Interviewer: What surface of the target does the binder cover?

Designer: A mostly helical patch of integration host factor subunit beta from Bacteroidota, where small hydrophobic side chains lie among charged ones. The structures and binding effects here are all computed, with no experimental measurement behind them.

Interviewer: The target's sequence is: MRHLRSLKKRASYLQPHNKQGKTMRKADLVASIADKTGVAKVDVLVTMEAFFNEVKETLAKGENVYIRGFGSYVIKKRAKKIGRHIKKNKAIEIPEHFIPSFKPAKVFVEQVKEKVTSAPVDEGNED

The starting minibinder is: DPSERRRREFEEIMELVEDYIRAFWRYQAVAASPDADSEAGRRRRRALIREMLRYLREMLRKGRETGDESAVRFARRQLRIVRALQ

Folding the sequences together gives this model.
Amino acid sequence: MRHLRSLKKRASYLQPHNKQGKTMRKADLVASIADKTGVAKVDVLVTMEAFFNEVKETLAKGENVYIRGFGSYVIKKRAKKIGRHIKKNKAIEIPEHFIPSFKPAKVFVEQVKEKVTSAPVDEGNED
Amino acid sequence: DPSERRRREFEEIMELVEDYIRAFWRYQAVAASPDADSEAGRRRRRALIREMLRYLREMLRKGRETGDESAVRFARRQLRIVRALQ
């Protein structure tokens, strides 16, 4: 039944999108890398997907990934806490758990700070 | 617009590559599991092999139609690998 899901994905290609400076999609990133390196787009895509999967699997094992000059993918611990059920006004337990996180390298942070003069407003959603 | 058509054509190939890779990784996970040789494990492995072959054949067809040599080369290489899993 993946055929029906594939058709839904295909329909999204027909939507007008990708205005300059809004959001770079994976396809745009693949094309950009291929153009800059001379590596064929399919080979870029395969390598990128493998990289993403390797990072996810490594973090799922509880191990961090360090990439000098870029940043670190790490596991952060969220402490057990007591919350409130808003509707019923009673305590509920939120158990201790782990989440993935990214810590950009200092040079990465400084590059963004120096070069970016405006950015999309829709960020900073905290728990 | 010819550039718009080429973009859509590559995006379709990208989806097939992505679907194939995920099916391949799922196959590897099942094959490495303790349940790989159970009735359910064998059924899942066979279903994943059929799914992978479907994506690769379509990828080969679209790659040839659009002149995407890297897609054709990748699909042919992976077809040899997946057929050996049968």

How do they meet?

Designer: The binder's first helix lies along the target's A27, V30, L45, V46 and A50, with K26, K41 and E49 alongside. Its third helix covers the target's V42. Every mutation is in the binder.

Interviewer: The first candidate combines E11L, I13E and R22S. What do the original residues touch?

Designer: E11 grazes the target's A27, I13 grazes its V42, and R22 forms a salt bridge with its E49 while lying near K26. The combination ranks worse than the start. No reliable binding arrangement emerges, so the cause is unclear.

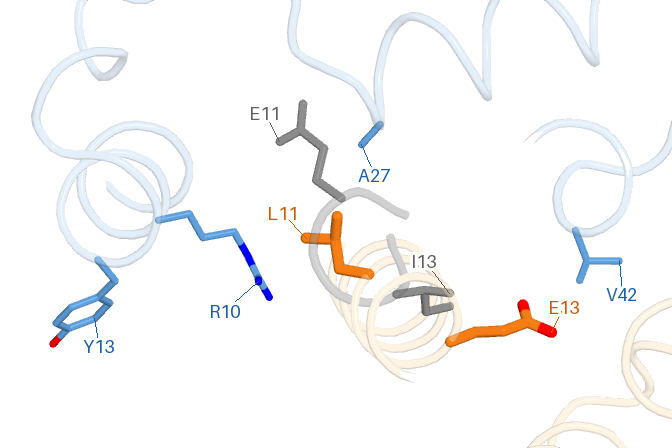
E11L and I13E, with old side chains gray, new ones orange, and target R10, Y13, A27 and V42 blue. In every panel, a dashed line is a polar contact in that particular model; the description keeps to bonds found in a majority of the models.

Interviewer: What about R7E, F10W, E15A and I21L?

Designer: R7 pairs with the target's D28, F10 rests on its V30 and K41, and I21 on its V46 and E49. E15 has no lasting partner. This set is predicted to boost binding and becomes the running best. The binder repositions: W10 meets target K41, V42 and L45, L21 keeps the same partners, and E7 and A15 have none. The larger ring may cover the hydrophobic patch better, though no mutation is isolated.

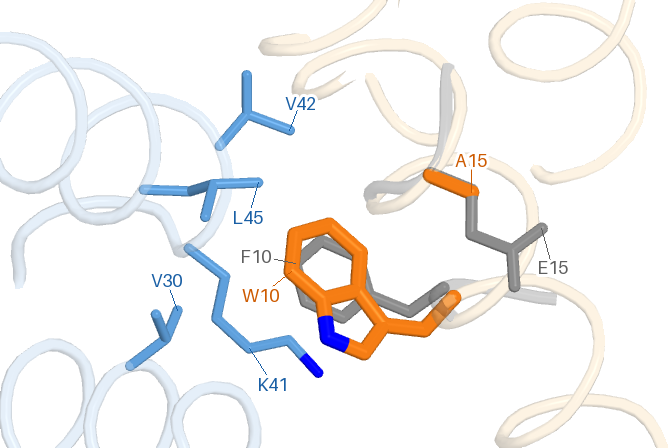
F10W and E15A near target V30, K41, V42 and L45, with the old binder overlaid on the new pose.

Interviewer: And V17T, E18D, S70D and R73K?

Designer: V17 sits against the target's L45, and E18 pairs with its K26, close to E49. S70 skims target A40, V42 and D43, while R73 pairs with D43. The candidate ranks far worse, without a dependable pose. A hydroxyl beside leucine or altered salt-bridge reach could be responsible.

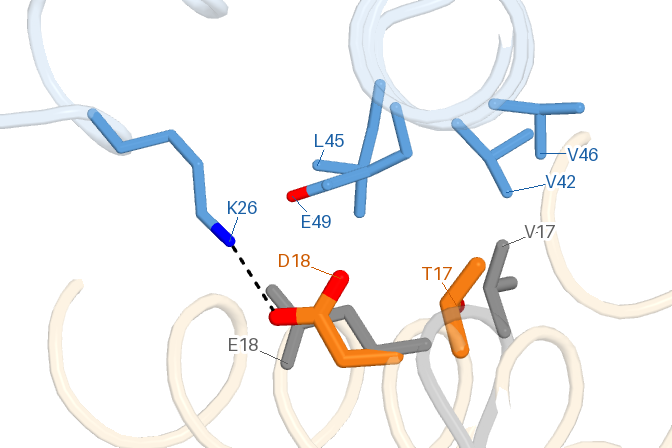
E18D and V17T with target K26, V42, L45, V46 and E49.

Interviewer: What does W25F do?

Designer: W25 lies across the target's E49, A50 and N53. The ranking is about unchanged, so tryptophan stays. Phenylalanine reaches the same residues, suggesting that one ring is enough.

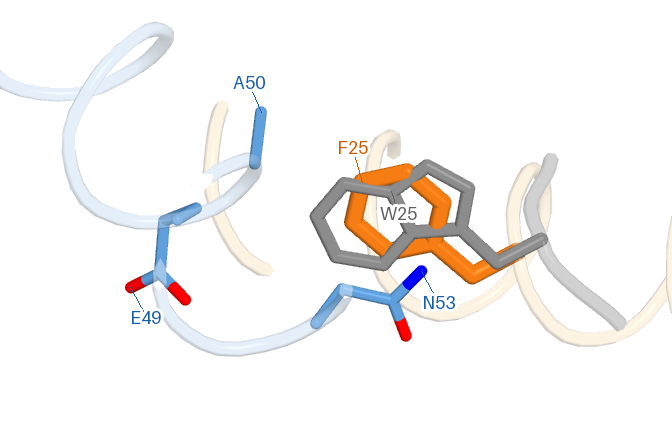
W25F with target E49, A50 and N53.

Interviewer: Next come R8W, M14Y, E18Y and D68Y.

Designer: R8 has no regular partner, M14 nestles against target K26, A27 and L45, E18 pairs with K26, and D68 brushes V42. These are expected to hurt greatly. In a shifted pose, Y14 trades the target's K26 for its Y13, and Y18 leans on E49 with the salt bridge gone. W8 stays unengaged and Y68 skims target K41 and V42. Losing the hold on K26 may contribute.

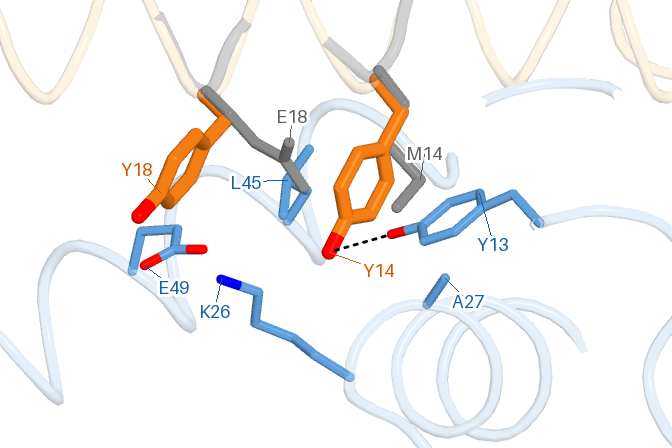
M14Y and E18Y near target Y13, K26, A27, L45 and E49, with the old binder overlaid on the new pose.

Interviewer: How about L21Y?

Designer: L21 fits against the target's V46 and E49. Tyrosine is predicted to diminish binding sharply. It keeps those partners, but the binder moves: W25 loses target E49 and A50, and F74 loses V42. W10 gains target V30 and S70 hydrogen-bonds to D43, apparently without compensating. The ring is probably too bulky.

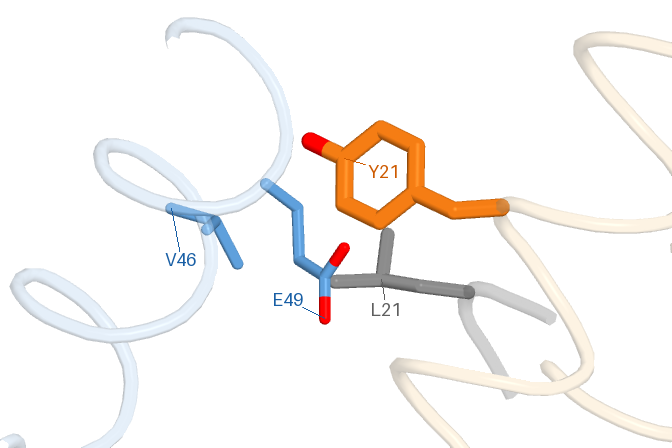
L21Y with target V46 and E49.

Interviewer: And W10E, L21W and R73S?

Designer: W10 covers target K41, V42 and L45, L21 meets V46 and E49, and R73 pairs with D43. This ranks far below the running best. E10 forms a salt bridge with target K41 but gives up the hydrophobic contacts, and S73 loses its partner. W21 keeps its neighbors, yet the binder shifts and F74 again leaves target V42, consistent with crowding at binder position 21.

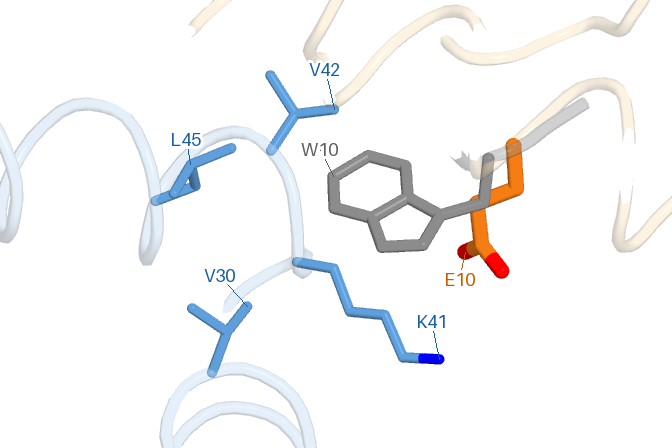
W10E with target V30, K41, V42 and L45.

Interviewer: What happens with D68P?

Designer: D68, in a binder loop, only brushes the target's V42. The mutation is expected to hurt. Proline makes the same glancing contact, so the contacts offer no explanation.

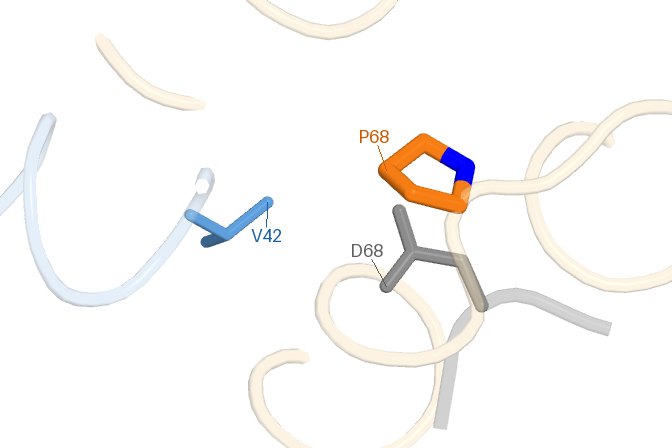
D68P with target V42.

Interviewer: Then R8A, V17I and S70D?

Designer: R8 has no stable partner, V17 rests on target L45, and S70 skims A40, V42 and D43. Together they rank better and are carried forward. As the binder resettles, I17 reaches both target V42 and L45, D70 lies against A40 and V42, and A8 remains free. Isoleucine's extra carbon plausibly fills a hydrophobic gap, but the credit cannot be divided. S70D also appeared in a far worse candidate, so its own effect is uncertain.

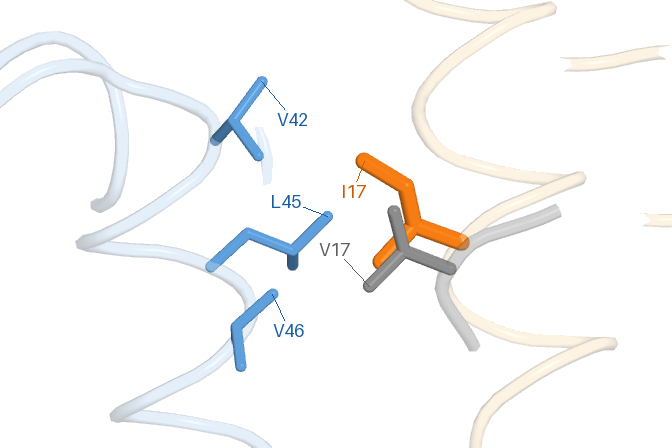
V17I with target V42, L45 and V46.

Interviewer: What about A8D, W10V and D68E?

Designer: A8 is unengaged, W10 covers target K41, V42 and L45, and D68 grazes V42. A large drop in binding is predicted. None of the new side chains holds the target, and M14 slides from the target's A27 toward K41 and V42. Valine is probably too small to replace the ring, though the other mutations may contribute.

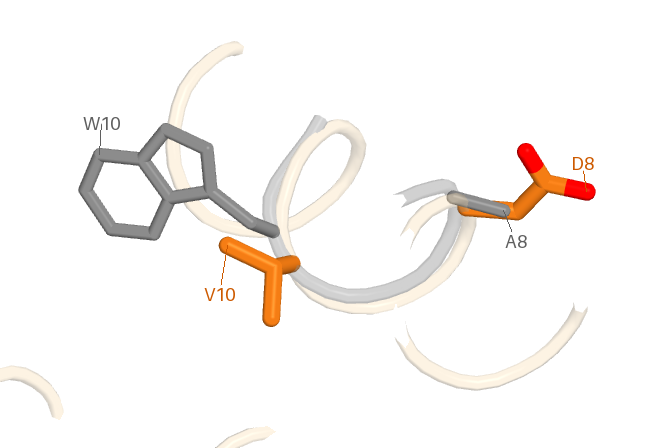
W10V and A8D, with the old binder overlaid on the new pose and no target residue near enough to draw.

Interviewer: And E18N alone?

Designer: E18 forms a salt bridge with the target's K26, beside the like-charged E49. Asparagine ranks worse. It only skims target K26, L45 and E49, suggesting that the salt bridge outweighs the nearby repulsion.

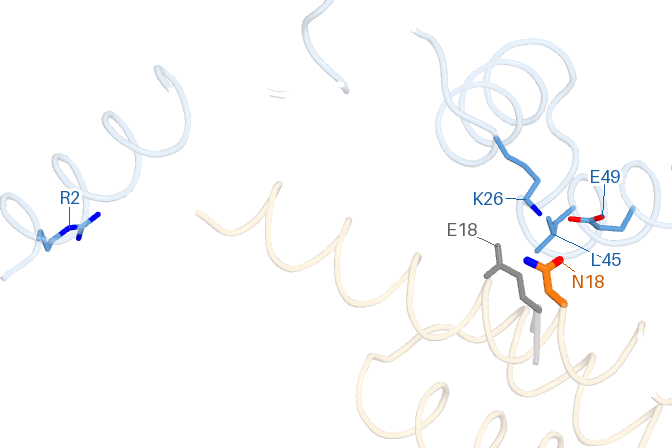
E18N with target R2, K26, L45 and E49.

Interviewer: How does F74I fare?

Designer: F74 spans the target's V42 and V46. The swap is predicted to diminish binding. Isoleucine retains only V42, probably lacking the ring's reach.

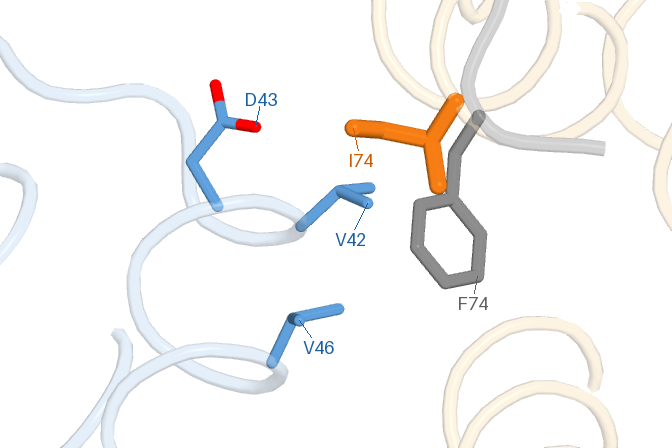
F74I with target V42, D43 and V46.

Interviewer: What about E11L by itself?

Designer: In the running best, E11 has no consistent target contact. Leucine is expected to help, and it is kept. The binder shifts and L11 lightly meets the target's A27. A nonpolar side chain may suit that edge, though so faint a contact explains little. The first candidate's decline may therefore reflect its other mutations or the different background.

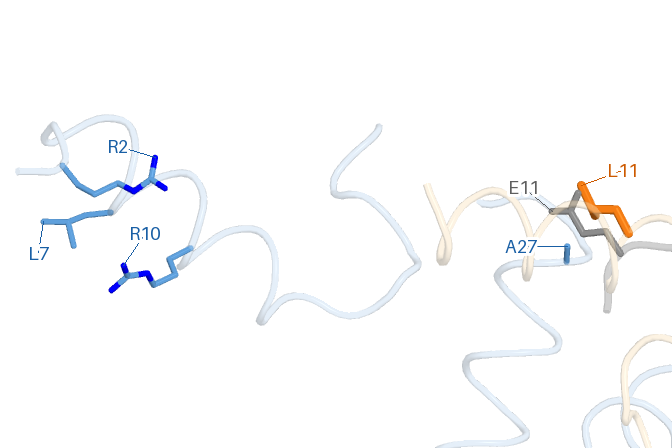
E11L with target R2, L7, R10 and A27.

Interviewer: Now M14Q, W25F and R45M.

Designer: M14 touches target K26, A27 and L45, W25 covers E49, A50 and N53, and the binder's R45 has no lasting partner. The set ranks worse. The pose moves, Q14 loses target K26, F25 keeps its partners, and M45 stays unengaged. Since W25F alone was neutral, suspicion falls on the others, particularly a polar amide in methionine's largely nonpolar niche.

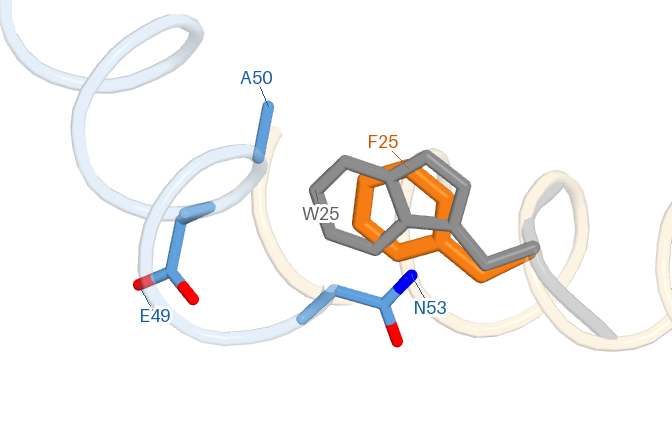
W25F near target E49, A50 and N53, with the old binder overlaid on the new pose.

Interviewer: And S3A?

Designer: S3 makes no sustained target contact. Predicted binding hardly changes, and serine stays. The pose shifts, but alanine finds no partner either.

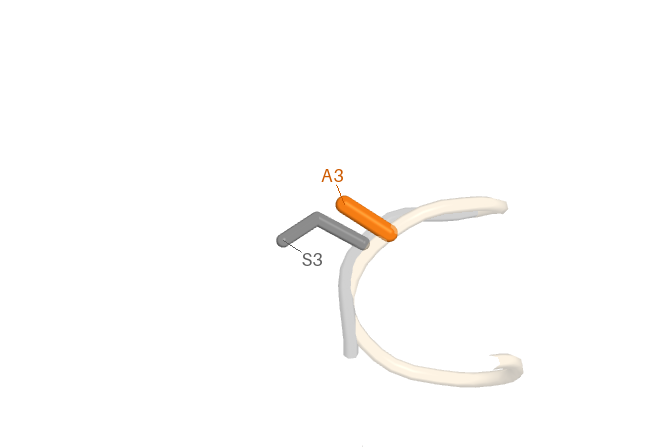
S3A, with the old binder overlaid on the new pose and no target residue near enough to draw.

Interviewer: What does W25F alone do in this running best?

Designer: W25 still covers the target's E49, A50 and N53. The candidate ranks about level and is not adopted. Despite some movement, phenylalanine again preserves those contacts.

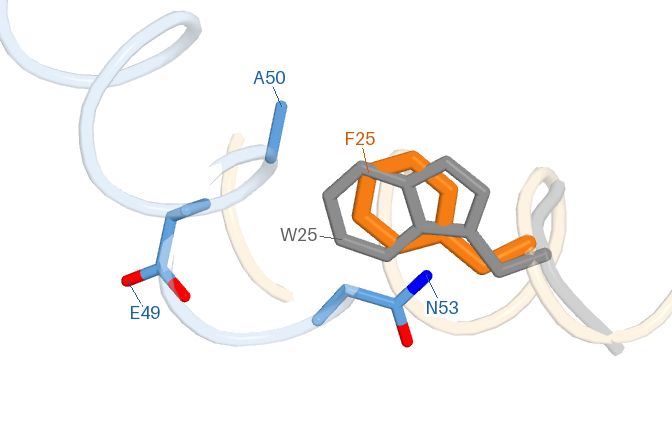
W25F beside target E49, A50 and N53.

Interviewer: And W25Y?

Designer: It replaces the same tryptophan over target E49, A50 and N53. It is expected neither to help nor to hurt, so W25 remains. In a shifted pose, tyrosine retains only N53, suggesting that the exact ring contacts matter little here.

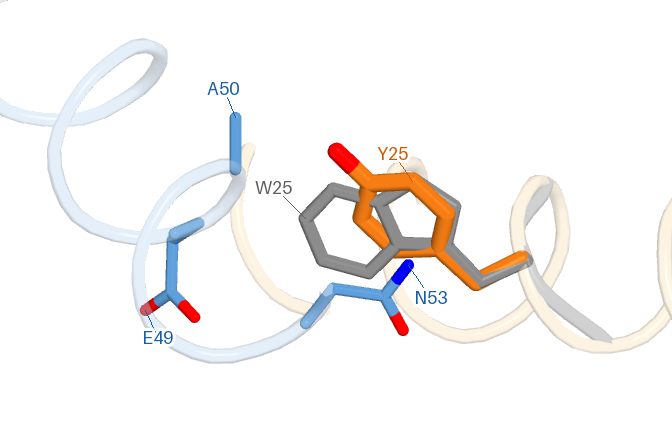
W25Y with target E49, A50 and N53.

Interviewer: Which design is best overall?

Designer: The one from E11L alone, which carries R7E, R8A, F10W, E11L, E15A, V17I, I21L and S70D. It ranks far better than the start, with a confidently predicted interface. Its sequence is: DPSERREAEWLEIMALIEDYLRAFWRYQAVAASPDADSEAGRRRRRALIREMLRYLREMLRKGRETGDEDAVRFARRQLRIVRALQ

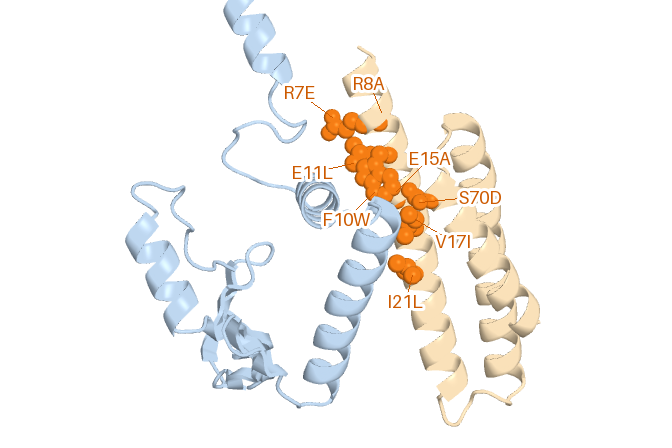
The final complex, with the target pale blue, the binder pale orange and side chains differing from the start as orange spheres.

Interviewer: So what does this target want from a binder?

Designer: The predictions favor hydrophobic cover over the target's V42, L45 and V46: a large ring at binder position 10, isoleucine at 17, leucine at 21 and phenylalanine at 74, with D70 resting alongside. Near the target's K26 and A27, they favor methionine at 14, glutamate at 18 for the salt bridge, and leucine at 11. Position 25 accepts tryptophan, phenylalanine or tyrosine.

They argue against a bulky ring at 21, losing the ring at 74, removing the charge at 18, and proline at 68. Less certainly, since these came with other mutations, they disfavor small or charged residues at 10 and polar ones at 14 and 17.